# A minibinder against a Neisseria histone deacetylase family protein

The target was a histone deacetylase family protein from Neisseria.

Target sequence: MVMKRKAWHAFCAARPPEHHAKSGKAGGFCLLNNVAAGVMHAIAEYRLKRIAVIDFDVHYGDGTAEIFKDDPRILFFNLFETDLFPFPENNSMPDGGNMVHLPLPSGTGNRTFREAVRRQWLPRLAAFKPELVLLSAGFDAHRLDESGRLNLHEADFAWLTHKIIQTASSCPGKIVSVLEGGYTLEPLAQSAAEHIRVLAGLGKSDAATAYQKTLNPTKNGLPNRKPDRCANLPNPTVTI

Starting binder sequence: MLSYEERKEIAIELMEELAKKYGDERLYEMAEKVRNSDDSEEEFDLIDASLQRVSKYITDEEYEELMIAESPFY

The two are predicted to dock like this:
């Protein structure tokens, strides 16, 4: 089994802020923004020069954007639904070399989302060559989440997670995910499970292991022309 | 729960069905490359490139079907 090590720091938001990305309106961004605190710690402890912050919560991350505005060490990628709280289109959305906004109209679905990520995020992420990637992992862009009107599927969060890992080849195993929003519990659980599965490499590792175990000497595509009456087939617990 | 080979065959069959329906010979060739591959990273990339290619002309339902078939390879 070939397994990529993913370095998981203890993530897990100690507790959610009063409002995820909106805690900036109450003031105290740094105290209530777990991703920003994680970035500041990484800089202070490891003197990192290039940190990518990727926010795919359906709400614009206005607190995080203000904290990292004009910081050349930070490349901030921010997906959000247009015309949704906190309405950044009406206000001071930072527009600098370190901001990669991805505004998506209401009703945006899978193919438009993925094309936008491919064209607008992945080239910038690759060129930046981050030493660390932090994810503000909101799953409220799911089509069943009532807090927004985007139409993503849990498979889209798996795809995004994989594309980030592939593209951030400069820092293999240096991805830290911090849970953000999601109010509809079932799609939240499904989306988070897919995201974590990809971060841990479980699907790929398990699939590769299962595939290797199913290779028979008859790889010329023919299962036995007559089924074996193998009365003692081992319990497939080894192949799961 | 489907094995890796079963998931791979589902993705290949969907690609071949779309290739036939839309007359896309390049998509059929991509499906053959997936079938003949023994490198899971190459298989992931080929299936994803296929989805990107067909997104221009398939229905939303067909897109979601192939997208879901792709997801276990991540």
């Amino acid at each position: 089994m070939v397994m990529k090590r993913k370095a998981w720091h203890a993530f897990c938001a100690a507790r959610p802020p009063e409002h995820h990305a909106k805690s900036g309106k109450a003031g105290g961004f740094c105290l209530l923004n777990n991703v920003a605190a994680g970035v500041m710690h990484a800089i202070a402890e490891y003197r990192l020069k290039r940190i990518a912050v990727i926010d795919f919560d359906v709400h614009y991350g206005d607190g995080t954007a203000e904290i990292f505005k004009d910081d050349p060490r930070i490349l901030f990628f921010n997906l959000f639904e247009t015309d949704l709280f906190p309405f950044p289109e009406n206000n001071s959305m930072p527009d600098g070399g370190n901001m990669v906004h991805l505004p998506l109209p209401s009703g945006t679905g899978n193919r438009t989302f993925r094309e936008a990520v491919r064209r607008q995020w992945l080239p910038r992420l690759a060129a930046f060559k981050p030493e660390l990637v932090l994810l503000s992992a909101g799953f409220d862009a799911h089509r069943l989440d009532e807090s927004g009107r985007l139409n993503l599927h849990e498979a889209d969060f798996a795809w995004l997670t994989h594309k980030i890992i592939q593209t951030a080849s400069s820092c293999p195993g240096k991805i830290v995910s911090v849970l953000e929003g999601g109010y509809t519990l079932e799609p939240l659980a499904q989306s988070a499970a897919e995201h974590i599965r990809v971060l841990a490499g479980l699907g790929k590792s398990d699939a590769a292991t299962a595939y290797q175990k199913t290779l028979n000497p008859t790889k010329n595509g023919l299962p036995n022309r007559k089924p074996d009456r193998c009365a003692n087939l081992p319990n497939p617990t080894v192949t799961i | 729960m489907l094995s890796y080979e079963e998931r791979k065959e589902i993705a290949i069959e969907l690609m071949e069905e779309l290739a036939k329906k839309y007359g896309d010979e390049r998509l059929y060739e991509m499906a053959e490359k997936v079938r003949n591959s023994d490198d899971s990273e190459e298989e992931f990339d080929l299936i994803d490139a296929s989805l990107q290619r067909v997104s221009k002309y398939i229905t939303d339902e067909e897109y979601e079907e192939l997208m879901i078939a792709e997801s276990p390879f991540y």

All structures and binding outcomes here are in silico predictions, not measurements.

## Contact residues on helices 3 and 4 and at the C-terminus

Step 1. Introducing p.Met67Ile into the binder left its predicted affinity for the target about the same. Met67, on binder helix 4, had rested against the target's Asn110, Arg114, His153 and Ala155. The shorter, branched isoleucine reached only Asn110 and Arg114, while the pose shifted and the binder's Ser55 settled against target Arg111. The site seemed to tolerate another hydrophobic shape. The starting design remained the running best.

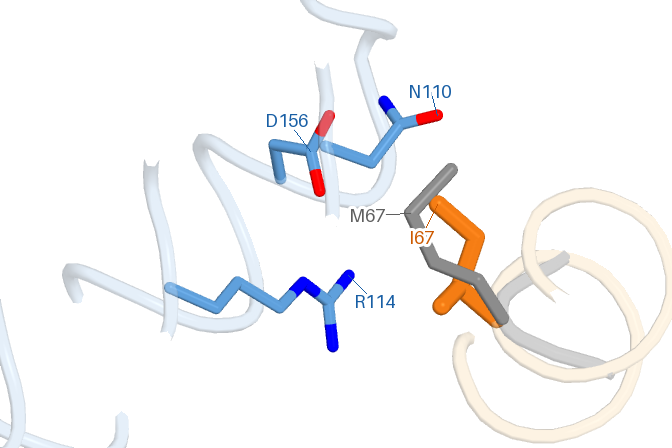
The p.Met67Ile change near target Asn110, Arg114 and Asp156, with the old binder laid onto the new pose, the old side chain in gray, the new one in orange and target residues in blue. Dashes in these pictures mark polar contacts in a single prediction; the text counts only contacts that most of the models share.

Step 2. With p.Tyr74Arg present, the binder's predicted hold on the target loosened sharply. Tyr74, the binder's C-terminal residue, had lain against target Trp159, His162 and Val198, with its backbone hydrogen bonded to Arg197. The variant could not be placed reliably, so its contacts were unknown. A positive charge probably suited this largely nonpolar patch poorly, especially with the target's Lys163 nearby. Tyr74 stayed.

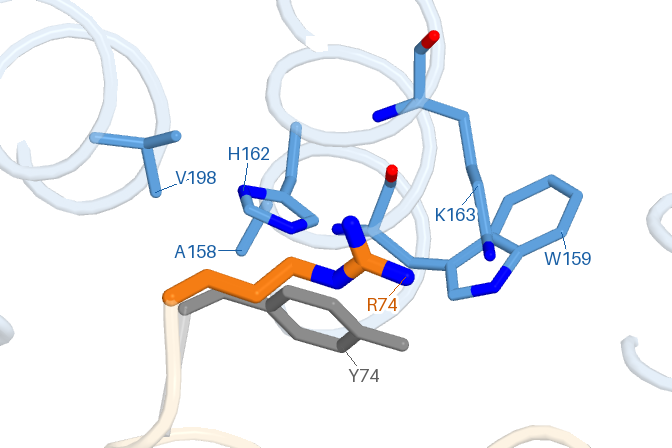
The p.Tyr74Arg variant laid onto the earlier design's pose, with target Ala158, Trp159, His162, Lys163 and Val198.

Step 3. Engineered into the running best, p.Ser55Leu greatly weakened modelled binding to the target. Ser55, on binder helix 3, had made a backbone hydrogen bond to target Arg111, as had binder residues Ile58 and Thr59. No trustworthy pose emerged for the variant. Leucine has the same backbone groups as serine, so its bulk was the likelier problem, perhaps crowding the space that Arg111 occupied. The change was dropped.

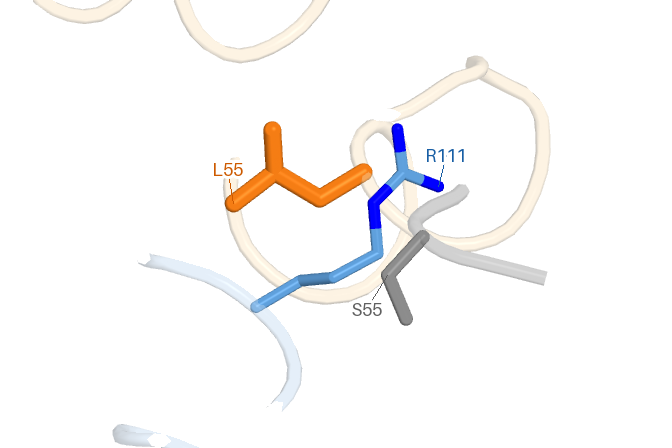
The p.Ser55Leu variant laid onto the earlier design's pose, beside target Arg111.

Step 4. With p.Asp48Met, the binder was predicted to bind the target far less tightly. Asp48, on binder helix 3, had formed salt bridges with target Arg118 and Lys163 and a hydrogen bond with Trp159. The methionine variant had no convincing bound arrangement. A neutral, hydrophobic side chain cannot pair with those positive charges and is a poor hydrogen bond acceptor, which plausibly accounted for the loss. Asp48 was retained.

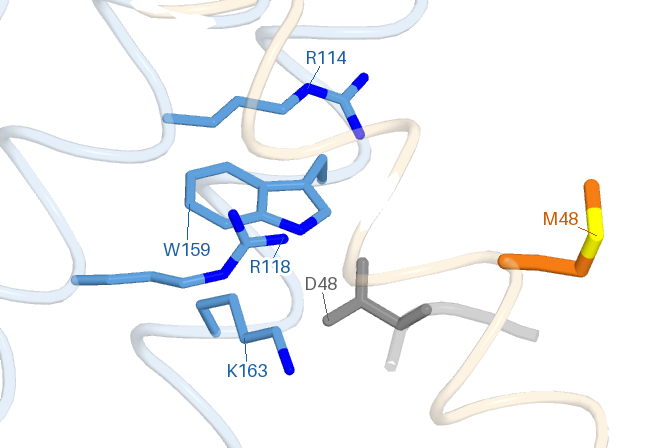
The p.Asp48Met variant laid onto the earlier design's pose, with target Arg114, Arg118, Trp159 and Lys163.

Step 5. Logged p.Met67Glu. Predicted affinity for the target: much worse. Methionine's packing against target Asn110, Arg114, His153 and Ala155 gave way to a complex too uncertain to read. Although Arg114 might seem an inviting partner for an acid, the target's Asp156 also bordered this site. Since isoleucine had been tolerated, the likely cost was putting a negative charge into a packed position beside another acid. The running best kept Met67.

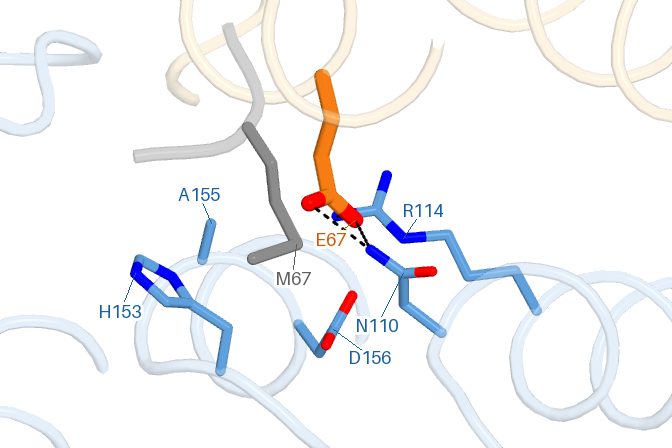
The p.Met67Glu change with target Asn110, Arg114, His153, Ala155 and Asp156.

## Positions around the main contacts

Step 6. Introducing p.Glu43Ala into the binder increased its predicted affinity for the target. Neither glutamate nor alanine at this helix 3 position made lasting contact with the target. The pose shifted, with binder Met67 leaving target Ala155 and binder Tyr74 no longer packing against Trp159, so the contacts did not explain the gain. Alanine favors helices, and removing a charge from this acidic stretch may have steadied helix 3, but that was conjecture. The variant became the running best.

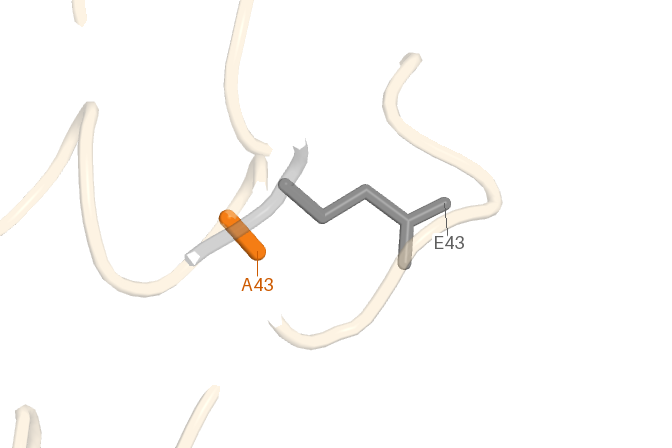
The p.Glu43Ala change, with no target residue close enough to be drawn.

Step 7. With p.Glu64Leu in place, the binder's computed hold on the target stayed about level. Glu64, on binder helix 4, had formed a salt bridge with Arg143 in a target loop. Leucine gave that up and leaned against target His153 instead, while binder Glu41 gained a hydrogen bond to target His162. The new contacts may have offset the lost one, or the salt bridge may have contributed little. Glu64 was kept.

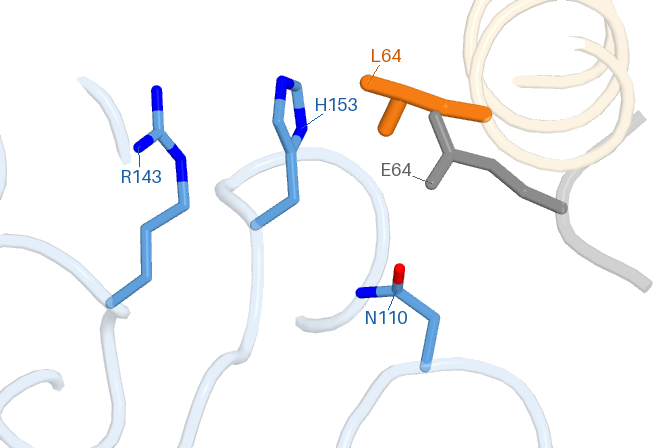
The p.Glu64Leu change with target Asn110, Arg143 and His153.

Step 8. Engineered into the running best, p.Lys56Asp loosened predicted binding to the target. Lys56, in the binder loop between helices 3 and 4, had only grazed target Arg111, and aspartate had no persistent partner. So faint a contact hardly explained the decline, and simple electrostatics would have favored an acid near an arginine. The change may instead have disturbed the loop whose backbone held Arg111. It was not carried forward.

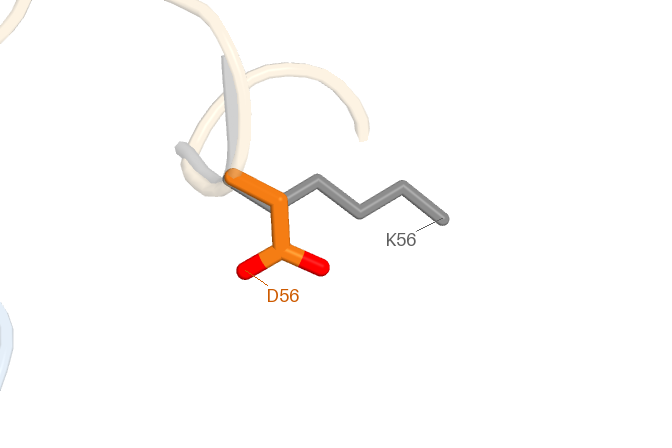
The p.Lys56Asp change, with the old binder laid onto the new pose and no target residue near enough to show.

## The C-terminal end of helix 4

Step 9. With p.Phe73Tyr, the binder appeared in the model to bind the target about as tightly. Binder Phe73 had rested on target Arg197, whereas tyrosine rested on the neighboring Val198. The aromatic ring was preserved and the added hydroxyl found no evident partner, consistent with an even exchange of packing. The running best was unchanged.

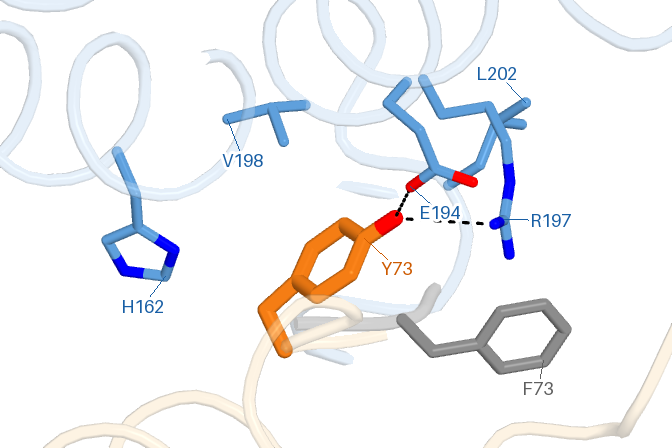
The p.Phe73Tyr change with target His162, Glu194, Arg197, Val198 and Leu202.

Step 10. Logged p.Pro72Gly. Predicted affinity for the target: greatly improved. Binder Pro72 had packed against target His162, while glycine merely brushed Gly203, and the new contacts arose elsewhere as the pose shifted. Binder Phe44 came to lie against target Lys163, and binder Tyr74 gained packing on Ala158 and a hydrogen bond to the backbone of Ala155.

Proline restricts the backbone, whereas glycine allows many conformations. That freedom probably let the binder's tail seat itself better against the target. The variant, carrying p.Glu43Ala/p.Pro72Gly, became the running best.

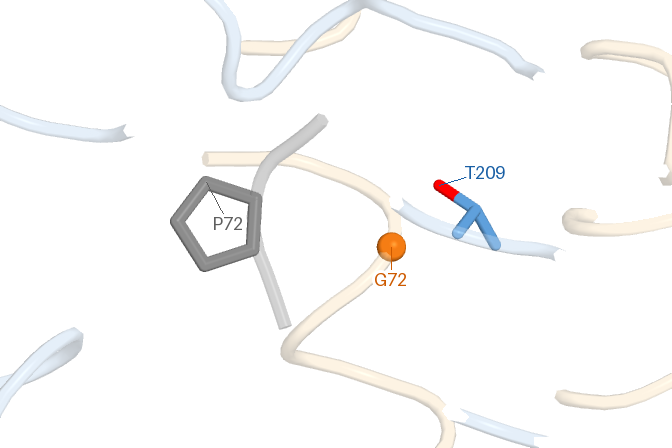
The p.Pro72Gly change near target Thr209, with the old binder laid onto the new pose.

## Helix 3 and the chain ends

Step 11. Introducing p.Asp48Asn into the binder sharply decreased its predicted affinity for the target. Aspartate's salt bridges to target Arg118 and Lys163 and its hydrogen bond to Trp159 were all lost. In a shifted pose, asparagine made only glancing contact with Trp159 and Lys163. Asparagine is polar and nearly the same size as aspartate, so this result, together with step 4, pointed to the negative charge itself as the requirement. Asp48 stayed.

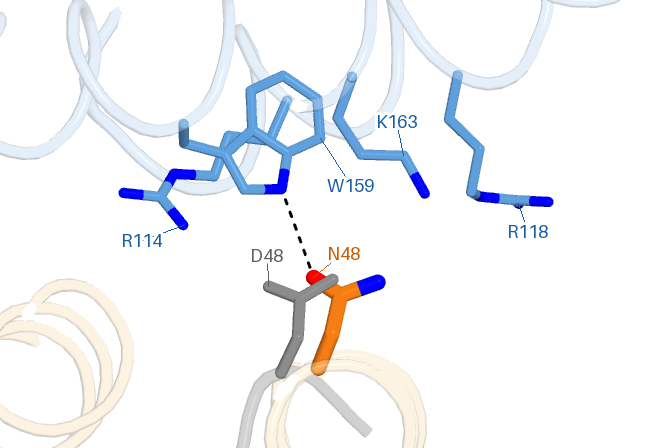
The p.Asp48Asn change with target Arg114, Arg118, Trp159 and Lys163.

Step 12. With p.Ser3Glu present, the binder's predicted grip on the target was largely unaltered. Ser3, in the binder's N-terminal loop, had just skimmed target Asp206. The pose shifted, and glutamate made no regular contact. The position seemed too peripheral for the added charge to matter, and the change was not kept.

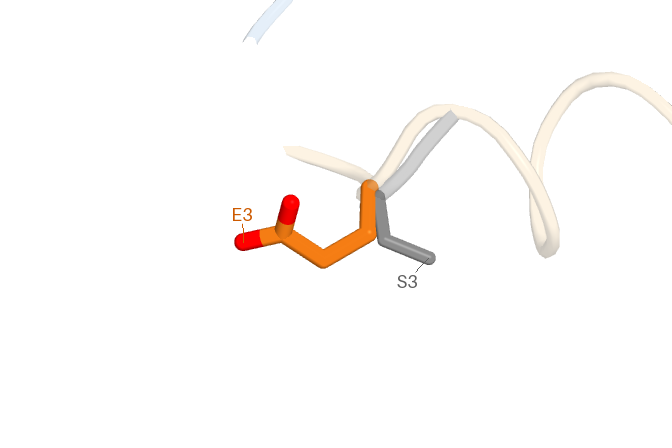
The p.Ser3Glu change, with the old binder laid onto the new pose and no target residue within drawing range.

Step 13. Engineered into the running best, p.Gln52Leu roughly preserved modelled binding to the target. Gln52, on binder helix 3, had lain against target Arg118, and leucine did the same despite a shift in pose. An arginine offers a nonpolar stem as well as a charged tip, so this contact probably did not depend on glutamine's amide. Gln52 remained.

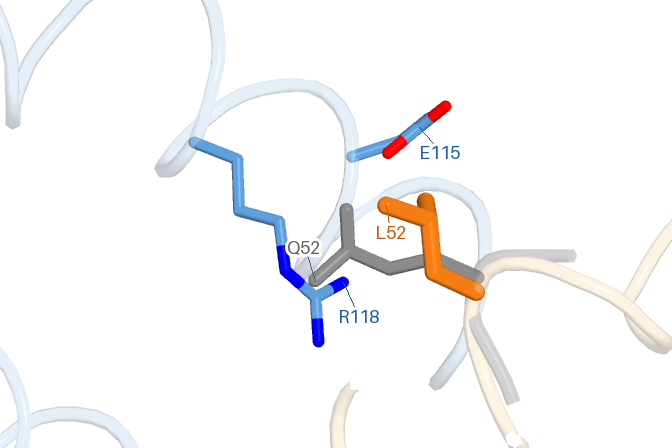
The p.Gln52Leu change with target Glu115 and Arg118.

Step 14. With p.Tyr74Ile, the binder was predicted to bind the target more tightly. In the running best, Tyr74 had packed against target Ala158, Trp159, His162 and Val198 and had hydrogen bonded with the Ala155 backbone and with Trp159. Isoleucine gave up the Ala155 and Trp159 contacts but kept the other packing and the backbone hydrogen bond to Arg197. Binder Glu41 also gained packing against target His162.

Read alongside the arginine of step 2, this suggested that the patch preferred a hydrophobic side chain and needed neither a ring nor a hydroxyl. The compact isoleucine may simply have fitted more easily. The running best now carried p.Glu43Ala/p.Pro72Gly/p.Tyr74Ile.

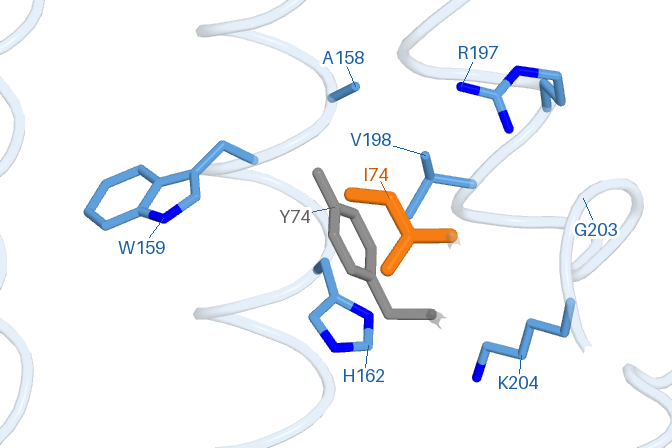
The p.Tyr74Ile change with target Ala158, Trp159, His162, Arg197 and Val198.

Step 15. Logged p.Gln52Glu. Predicted affinity for the target: about maintained. The pose shifted, and glutamate rested against target Arg118 as glutamine had, without forming a salt bridge. Arg118 was already paired with binder Asp48, which may have left little for another acid to add. With amide, hydrophobic and acidic side chains faring alike, position 52 looked permissive. The running best stood.

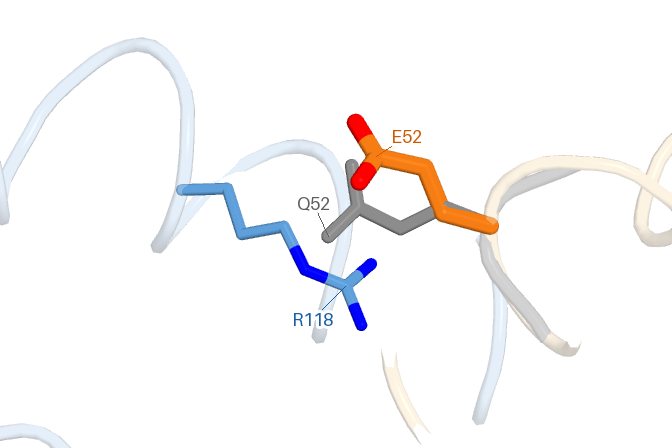
The p.Gln52Glu change beside target Arg118, with the old binder laid onto the new pose.

Step 16. Introducing p.Asp45Glu into the binder left its computed affinity for the target essentially unchanged. Asp45, on binder helix 3, had hydrogen bonded to target Gln166. The longer glutamate kept that bond and reached Lys163 to form a salt bridge, while binder Glu41 exchanged its packing on target His162 for a hydrogen bond. The extra ion pair brought no clear benefit, possibly because Lys163 already had binder Asp48 as a partner. Asp45 was retained.

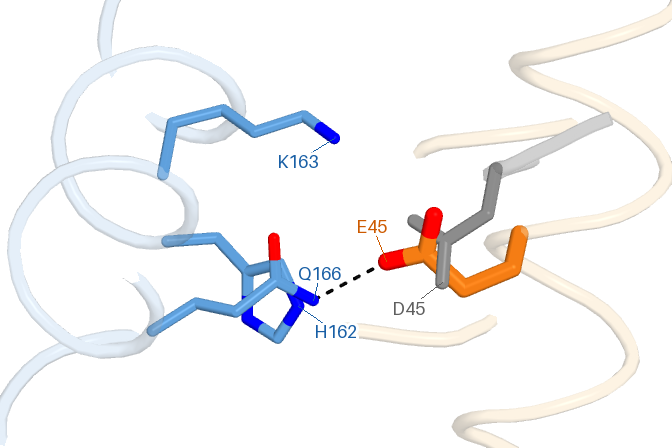
The p.Asp45Glu change with target His162, Lys163 and Gln166.

## The middle of helix 4 and the N-terminus

Step 17. With p.Met67Asp in place, the binder's predicted hold on the target loosened. In the running best, Met67 had packed against target Asn110, Arg114, His153 and Asp156. In a shifted pose, aspartate hydrogen bonded to Asn110 and both touched and formed a salt bridge with Arg114, but it lost His153 and sat close to the like charge of Asp156. Repulsion and reduced packing probably outweighed the new polar bonds, in keeping with the glutamate result of step 5. Met67 stayed.

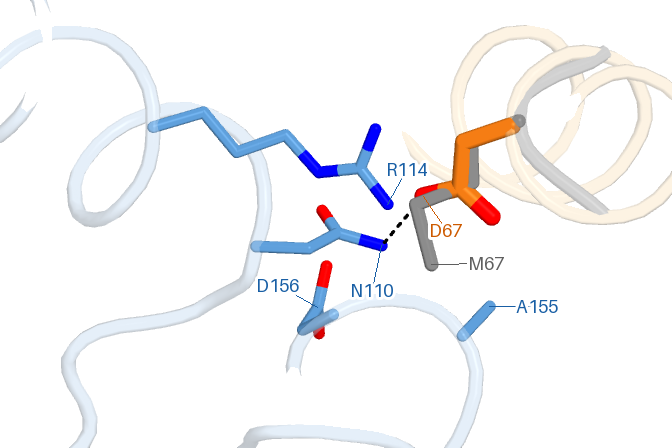
The p.Met67Asp change with target Asn110, Arg114, Ala155 and Asp156, the old binder laid onto the new pose.

Step 18. Engineered into the running best, p.Met1Ala left predicted binding to the target much as it was. Binder Met1 had rested on target Thr209, whereas alanine only lightly met Thr237. The pose shifted, and binder Glu41 gained a salt bridge to target Lys204. The N-terminal contact was probably minor or easily compensated, and the change was not adopted.

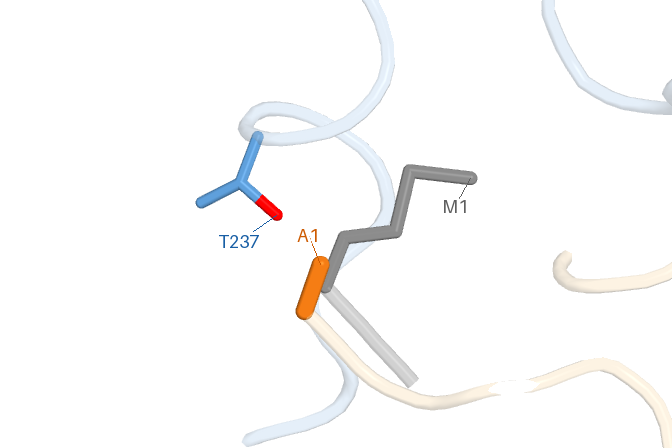
The p.Met1Ala change near target Thr237, with the old binder laid onto the new pose.

## The resulting complex

The best design overall was the one from step 14, carrying p.Glu43Ala/p.Pro72Gly/p.Tyr74Ile. It was predicted to bind far better than the starting design, and its interface was modelled with confidence.

Final binder sequence: MLSYEERKEIAIELMEELAKKYGDERLYEMAEKVRNSDDSEEAFDLIDASLQRVSKYITDEEYEELMIAESGFI

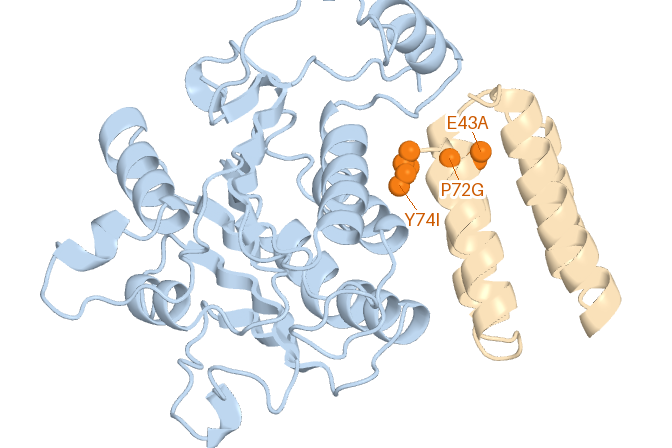
The whole final complex, with the target in pale blue, the binder in pale orange and the side chains that differ from the start as orange spheres.

## What this target wants from a binder

The predictions favored a binder that met this arginine- and lysine-rich surface with well-placed acids and covered the patches between them with hydrophobic side chains. On helix 3, position 48 needed a negative charge, supplied by aspartate, facing target Arg118, Lys163 and Trp159. Position 55 did best as a small serine, where the binder's backbone held target Arg111. On helix 4, position 67 favored methionine or isoleucine against target Asn110 and Arg114. At the C-terminus, the preferred arrangement was a flexible glycine at 72 and a compact hydrophobic isoleucine at 74, lying on target Ala158, His162 and Val198. Alanine at 43 also helped, without a steady contact of its own.

The final model also had binder Phe44 against target Trp159, His162 and Lys163, binder Tyr63 against target Asn110 and Arg111, and binder Asp60 and Glu70 paired with target Arg111 and Arg114, respectively. None of those binder positions was varied, so their importance remained untested. Positions 1, 3, 45, 52, 64 and 73 tolerated the changes tried without gaining from them.

The predictions argued against a neutral residue at 48, a bulky leucine at 55, aspartate at 56, an acid at 67 beside target Asp156, proline at 72 and arginine at 74. New salt bridges at 45 and 67 did not improve predicted binding, so nearness to one of the target's positive charges was not reason enough to place an acid.